The starting design was a 64-residue helical minibinder directed at an HTH GntR-type domain-containing protein from the Terrabacteria group.

Target: MLDDSKPLFVAVAEQIEDGILDGSYPEDAAVPSTNELAAFLRINPATAGKGLGLLVDAGVLIKRRGIGMFVAPGARAALRERRKLAFEDQFIAPLLREAAALGISPAELANMITKEVAR

Starting design: SAEEAVEEAARLVEEAERSDDPEEVERLYERAERLVERHRRNPRLYARLTHLLFRIWRRLQELQ

Predicted starting complex, target first:
Amino acid sequence: MLDDSKPLFVAVAEQIEDGILDGSYPEDAAVPSTNELAAFLRINPATAGKGLGLLVDAGVLIKRRGIGMFVAPGARAALRERRKLAFEDQFIAPLLREAAALGISPAELANMITKEVAR
Amino acid sequence: SAEEAVEEAARLVEEAERSDDPEEVERLYERAERLVERHRRNPRLYARLTHLLFRIWRRLQELQ
Repeated sequence: MLDDSKPLFVAVAEQIEDGILDGSYPEDAAVPSTNELAAFLRINPATAGKGLGLLVDAGVLIKRRGIGMFVAPGARAALRERRKLAFEDQFIAPLLREAAALGISPAELANMITKEVAR
Repeated sequence: SAEEAVEEAARLVEEAERSDDPEEVERLYERAERLVERHRRNPRLYARLTHLLFRIWRRLQELQ
């Protein structure tokens, strides 16, 4: 269930972020507890906690003592904007490097993207 | 398609959250789990379906 090409606690944080982006966790909604995540994902509770902690530190989640962690106001929009800023480096640059390695021209690549959008 | 997979998973969640029968919810969980695994090569879809699977898992915990 988690991407194992990166540290496990980062993968946990990204899974919660994906849920915020796709609407699974609306603003002000509670996210899964550390113990629920650990049980569901079959991971160490300390790892689940570290992942959630990254999101609290980043202001994506708000910790309400004794109650849990909740999606911060404006978190979805801020997260979307942050992901857009990183999009070129994380997806476009690797795509262009691979296309060049395979001899796929810019025009050919543009057609492939257009075809995929129409699917 | 990705849209069809999400719609199917959402229907399973709706059924599970309405059900008070742990055996029915367990069967719905198994169906959703297979759906999630079918899309493991699409990371964004896999993650989205996994959040839906978690909702069924949570319902099952509530009934046990």

The binder presented its third helix to the target. Near one end, its Y46, A47 and R48 met target M1, D18 and D22, respectively, and its H51 lay among target Q15, G19, S24 and Y25. Binder T50, L53, F54 and W57 gathered around target F40, and binder R58 formed a salt bridge with target E36. All structures and binding effects here are model predictions, and experiments might show something different.

## Variant 1: Y46K

Binder Y46 lay against target M1 and hydrogen-bonded to its backbone. With lysine there, the modelled interaction became stronger. K46 kept both contacts, while binder H51 gained a hydrogen bond to target Q15 and binder L53 reached M1. The flexible side chain may have let the helix settle more closely. Y46K entered the running best.

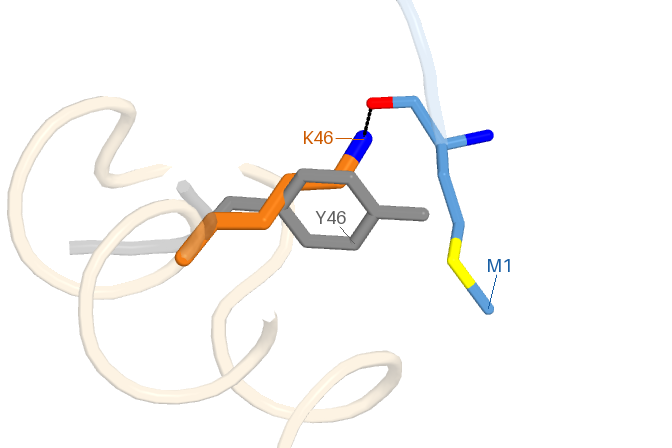
Y46K beside target M1, with the old side chain gray, the new one orange and target residues blue. Only one of the repeated predictions is pictured each time, with dashes for its possible hydrogen bonds; the discussion ignores those that don't recur across predictions.

## Variant 2: D20G

Binder D20 sat in a loop, without lasting target contact. Glycine left predicted binding essentially unchanged and was not kept. It too stayed clear of the target, which probably explains the tolerance, although binder A47 lost contact with target D18.

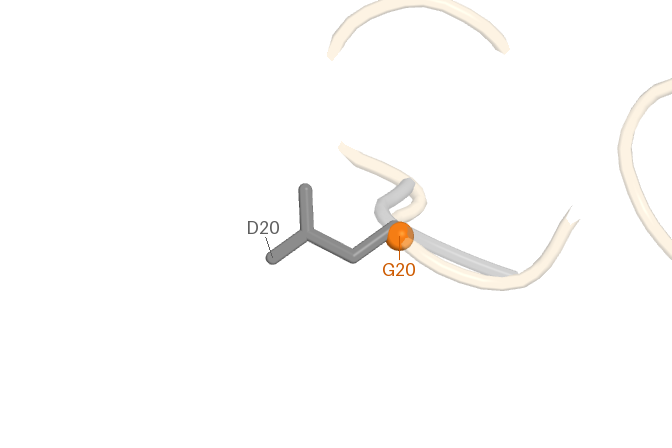
D20G, with no target residue near enough to be drawn.

## Variant 3: R48H

Binder R48 rested against target D22. The modelled interaction held level with histidine, so arginine stayed. H48 also met D22, and the backbone of binder A47 gained a hydrogen bond to target Q15. A full positive charge seemed unnecessary at 48.

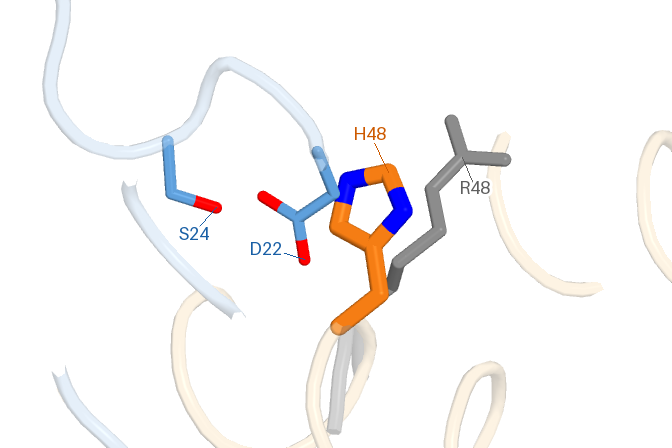
R48H near target D22 and S24.

## Variant 4: K46E/L53V

Binder K46 and L53 both touched target M1, and L53 also met F40. The pair made the modelled interaction much weaker and was dropped. Neither new residue held M1, though V53 still reached F40. Binder A47 lost target D18, and binder H51 lost hydrogen bonds to Q15 and the G19 backbone. Either charge reversal or the shorter hydrophobic side chain could have loosened the helix.

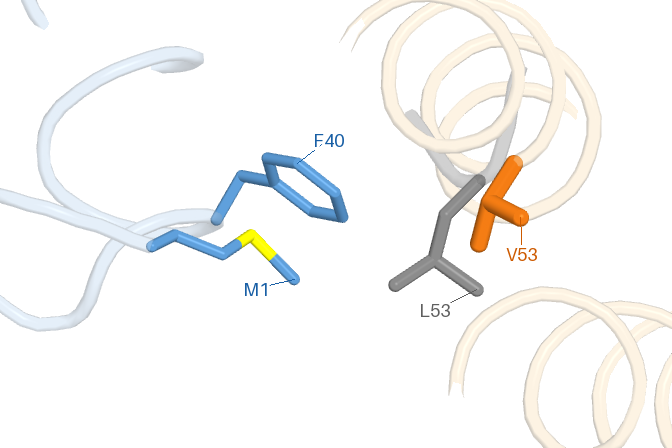
L53V, one of the two mutations, beside target M1 and F40.

## Variant 5: A47S

Binder A47 leaned on target D18. Serine strengthened the modelled interaction and joined the running best. S47 only grazed target Q15 and D18, and binder K46 lost its hydrogen bond to M1, so the contacts did not explain the gain. A small hydroxyl group may simply suit these polar surroundings.

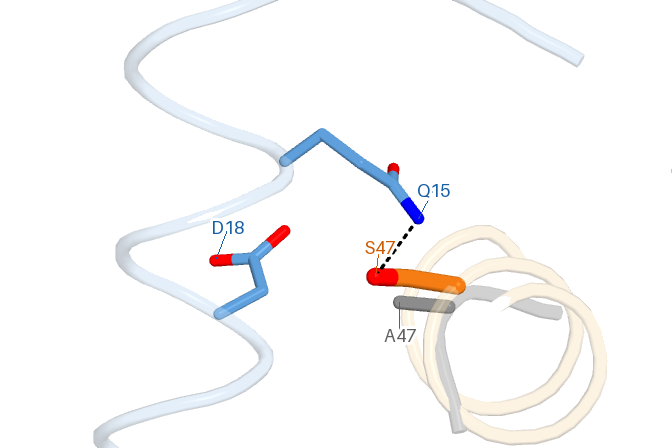
A47S near target Q15 and D18.

## Variant 6: H51N/W57F

Binder H51 hydrogen-bonded to target Q15 and Y25 and touched G19 and S24, while binder W57 covered target E36, A39 and F40. Predicted binding was about the same, and neither mutation was retained. N51 still bonded to Q15 and Y25 but lost G19 and S24, and F57 lost E36. New hydrogen bonds from binder K46 to the M1 backbone and S47 to D18 may have compensated.

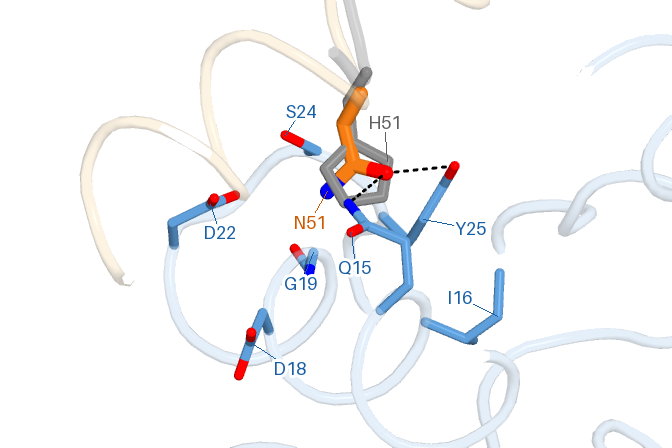
H51N, one of the two mutations, among target Q15, G19, S24 and Y25.

## Variant 7: S47R

Binder S47 made only glancing contact with target Q15 and D18. Arginine sharply weakened the modelled interaction and was discarded. Yet R47 touched both residues, with a salt bridge to D18 and a hydrogen bond from its own backbone to Q15. These contacts could not account for the loss; perhaps arginine was too bulky for a site that accepted alanine and serine.

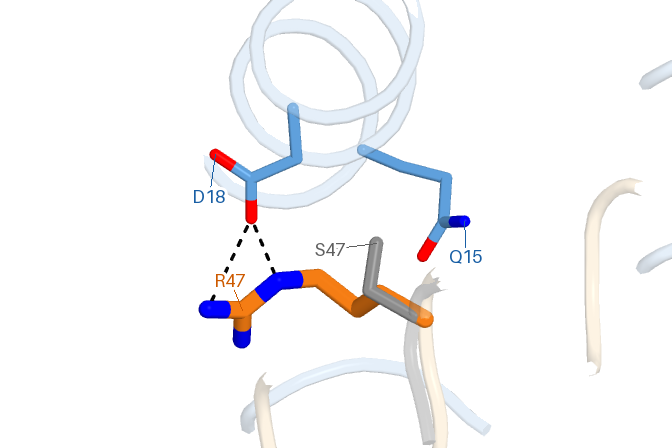
S47R beside target Q15 and D18.

## Variant 8: H51N

Binder H51, which spanned target Q15, G19, S24 and Y25, was now replaced alone. The modelled interaction stayed much as it was, and histidine remained. N51 preserved the hydrogen bonds to Q15 and Y25, apparently enough despite its smaller footprint, and binder K46 and S47 again bonded to M1 and D18. Comparison with variant 6 suggested that W57F had been roughly neutral.

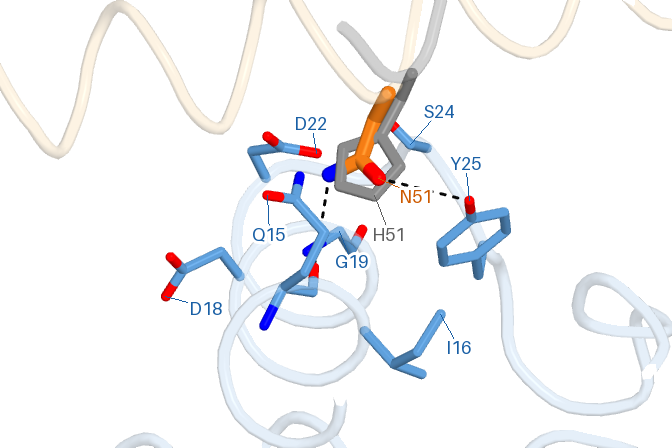
H51N among target Q15, G19, S24 and Y25.

## Variant 9: R44K/L53W

Binder R44 formed a salt bridge with target D18 while lying near the like-charged R83, and binder L53 touched target M1 and F40. Together the mutations weakened the modelled interaction, so both were left behind. The same contacts persisted, leaving the cause unclear. Tryptophan may have fitted poorly, or lysine may have paired less well with D18.

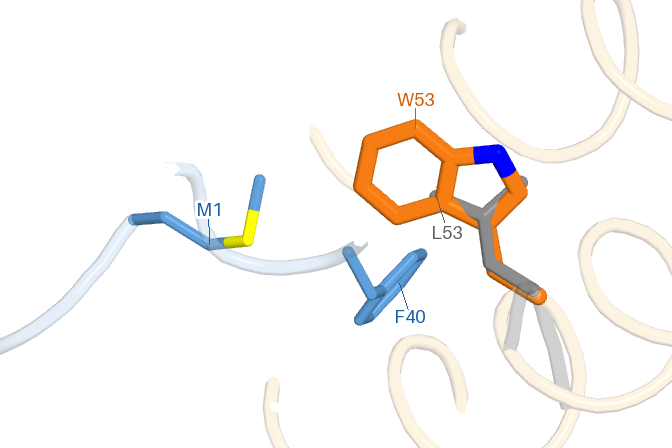
L53W, one of the two mutations, beside target M1 and F40.

## Variant 10: K46H

In the running best, binder K46 lay against target M1. Histidine made no appreciable difference to predicted binding, and lysine was retained. H46 also touched M1, suggesting that either polar side chain could cover it.

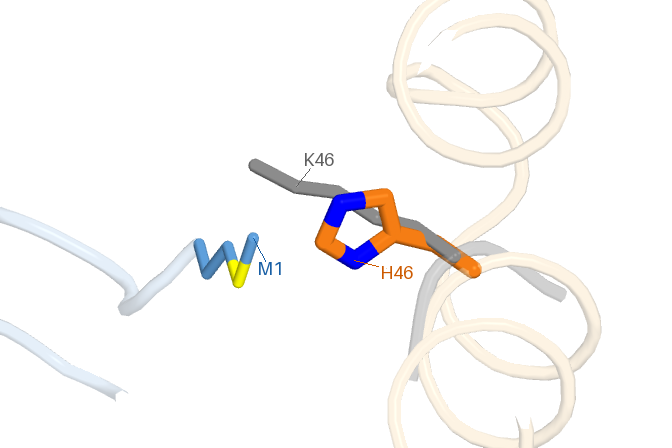
K46H beside target M1.

## Variant 11: F54Y

Binder F54 nestled against target P32, E36 and F40. The modelled interaction was weaker with tyrosine, which was not adopted. Y54 kept P32 and F40 but exchanged close packing with E36 for a hydrogen bond. That bond may not have repaid the cost of removing water from a hydroxyl in a largely nonpolar site.

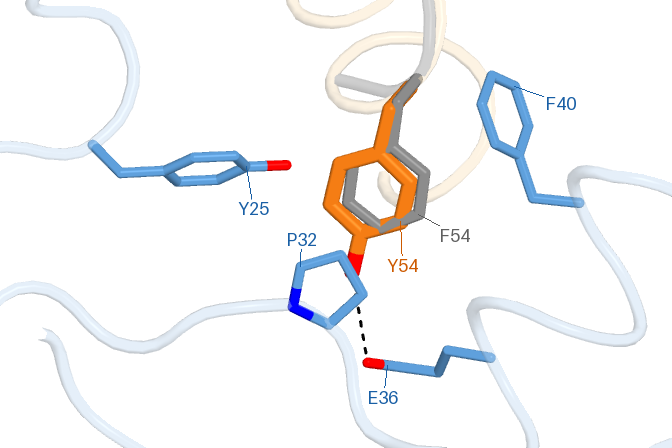
F54Y among target Y25, P32, E36 and F40.

## Variant 12: H51F/F54Y

Binder H51 supplied hydrogen bonds to target Q15 and Y25, and binder F54 touched target P32, E36 and F40. This combination also weakened the modelled interaction and was set aside. F51 met only S24 and Y25, without hydrogen bonds, while Y54 again bonded to E36. Binder R58 lost its salt bridge to E36, though binder E33 gained one with target R42 and binder K46 bonded to M1. Since F54Y alone was unfavorable, the share due to H51F was uncertain.

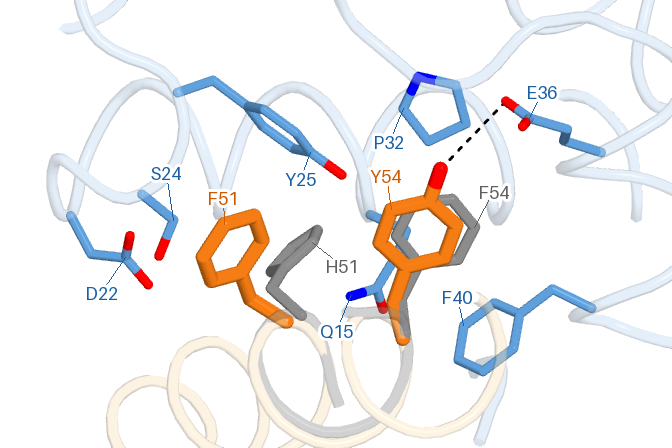
H51F and F54Y with target Q15, S24, Y25, P32, E36 and F40.

## Variant 13: K46F/F54I

Binder K46 covered target M1, and binder F54 sat against target P32, E36 and F40. Predicted binding fell steeply, and the running best stood. The binder could not be placed reliably, so no new contacts could be read. Branched isoleucine may have filled the ring's place badly, but K46F could also have contributed.

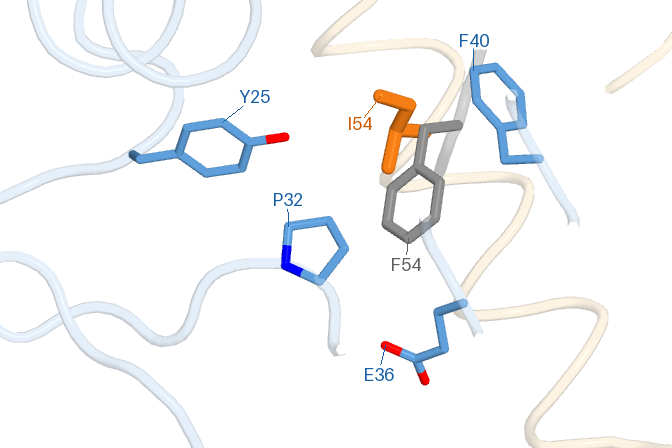
F54I, one of the two mutations, with target Y25, P32, E36 and F40.

## Variant 14: H51F/F54M

Binder H51 bonded to target Q15 and Y25, one helical turn from where binder F54 met target F40. The modelled interaction became far weaker, and the pair was rejected. Again the binder's position was too uncertain to assign contacts. Variant 12 also carried H51F and suffered less, hinting that a ring at 54 mattered, at least alongside F51.

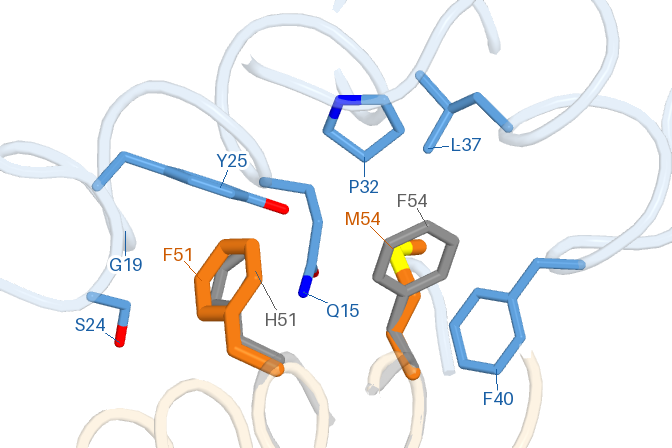
H51F and F54M with target Q15, Y25, P32 and F40.

## Variant 15: R44H/R58V

Binder R44 and R58 formed salt bridges with target D18 and E36, respectively. Replacing both greatly weakened the modelled interaction, so the arginines stayed. H44 merely brushed target D22, and V58 made no lasting contact. Losing a charge pair at each end of the interface was the likely cause, though their separate contributions were unresolved.

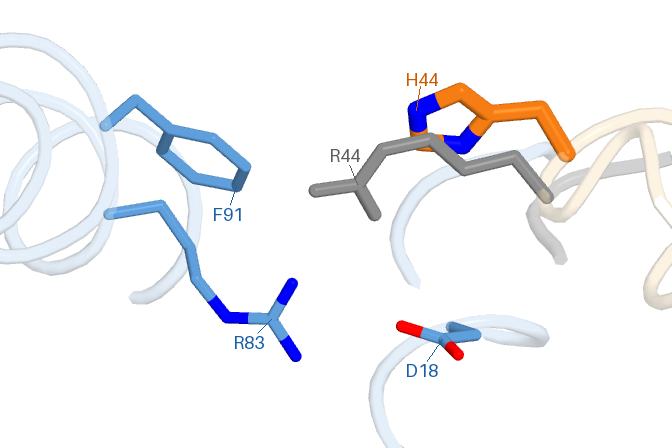
R44H, one of the two mutations, with target D18, R83 and F91.

## Variant 16: Y29K/H51T

Binder Y29, on the second helix, just reached target F40, while binder H51 spanned target Q15, G19, S24 and Y25. The modelled interaction grew stronger, and both mutations were carried forward. K29 had no lasting target contact, and T51 kept a hydrogen bond to Q15 and contact with Y25. Binder K46 bonded to the M1 backbone and S47 to D18. Smaller threonine may have eased the fit, but those bonds had also appeared with H51N without benefit, and neither mutation was tested alone.

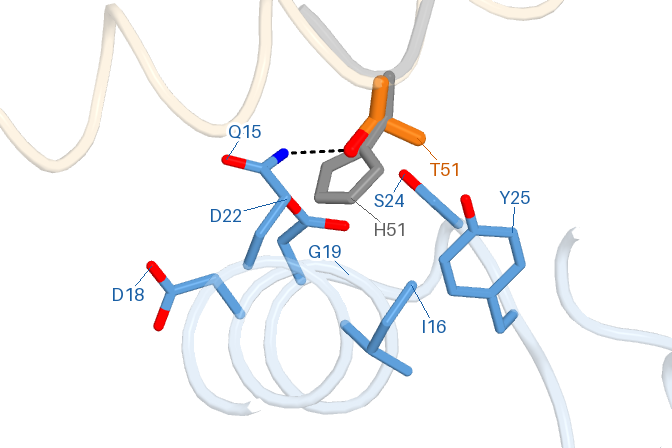
H51T, one of the two mutations, among target Q15, G19, S24 and Y25.

## The final design

The best design overall carried Y29K/Y46K/A47S/H51T. Its interface was confidently modelled, and its predicted binding was far stronger than that of the starting design.

Final design: SAEEAVEEAARLVEEAERSDDPEEVERLKERAERLVERHRRNPRLKSRLTTLLFRIWRRLQELQ

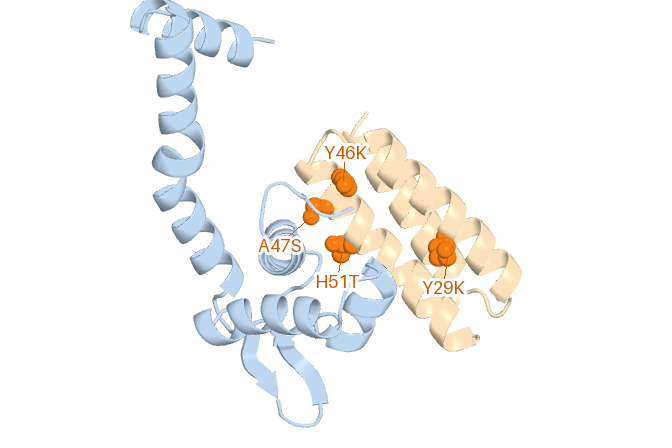
The final complex, with the target pale blue, the binder pale orange and the changed side chains as orange spheres.

The predictions favored a helix with a hydrophobic patch around target F40: phenylalanine at binder position 54, leucine at 53 and a ring at 57, supported by T50. Arginines at binder 44 and 58 flanked the interface, pairing with target D18 and E36. Target M1 was suited by lysine or histidine at binder 46, and the polar surface of Q15, D18 and Y25 by serine at 47 and a hydrogen-bonding side chain at 51, with threonine there accompanying K29 in the best design.

The predictions argued most directly against arginine at binder 47 and tyrosine at 54, even though each added polar contacts. Paired mutations also cautioned, less specifically, against glutamate at 46, resizing L53, removing the ring at 54 and giving up both salt bridges.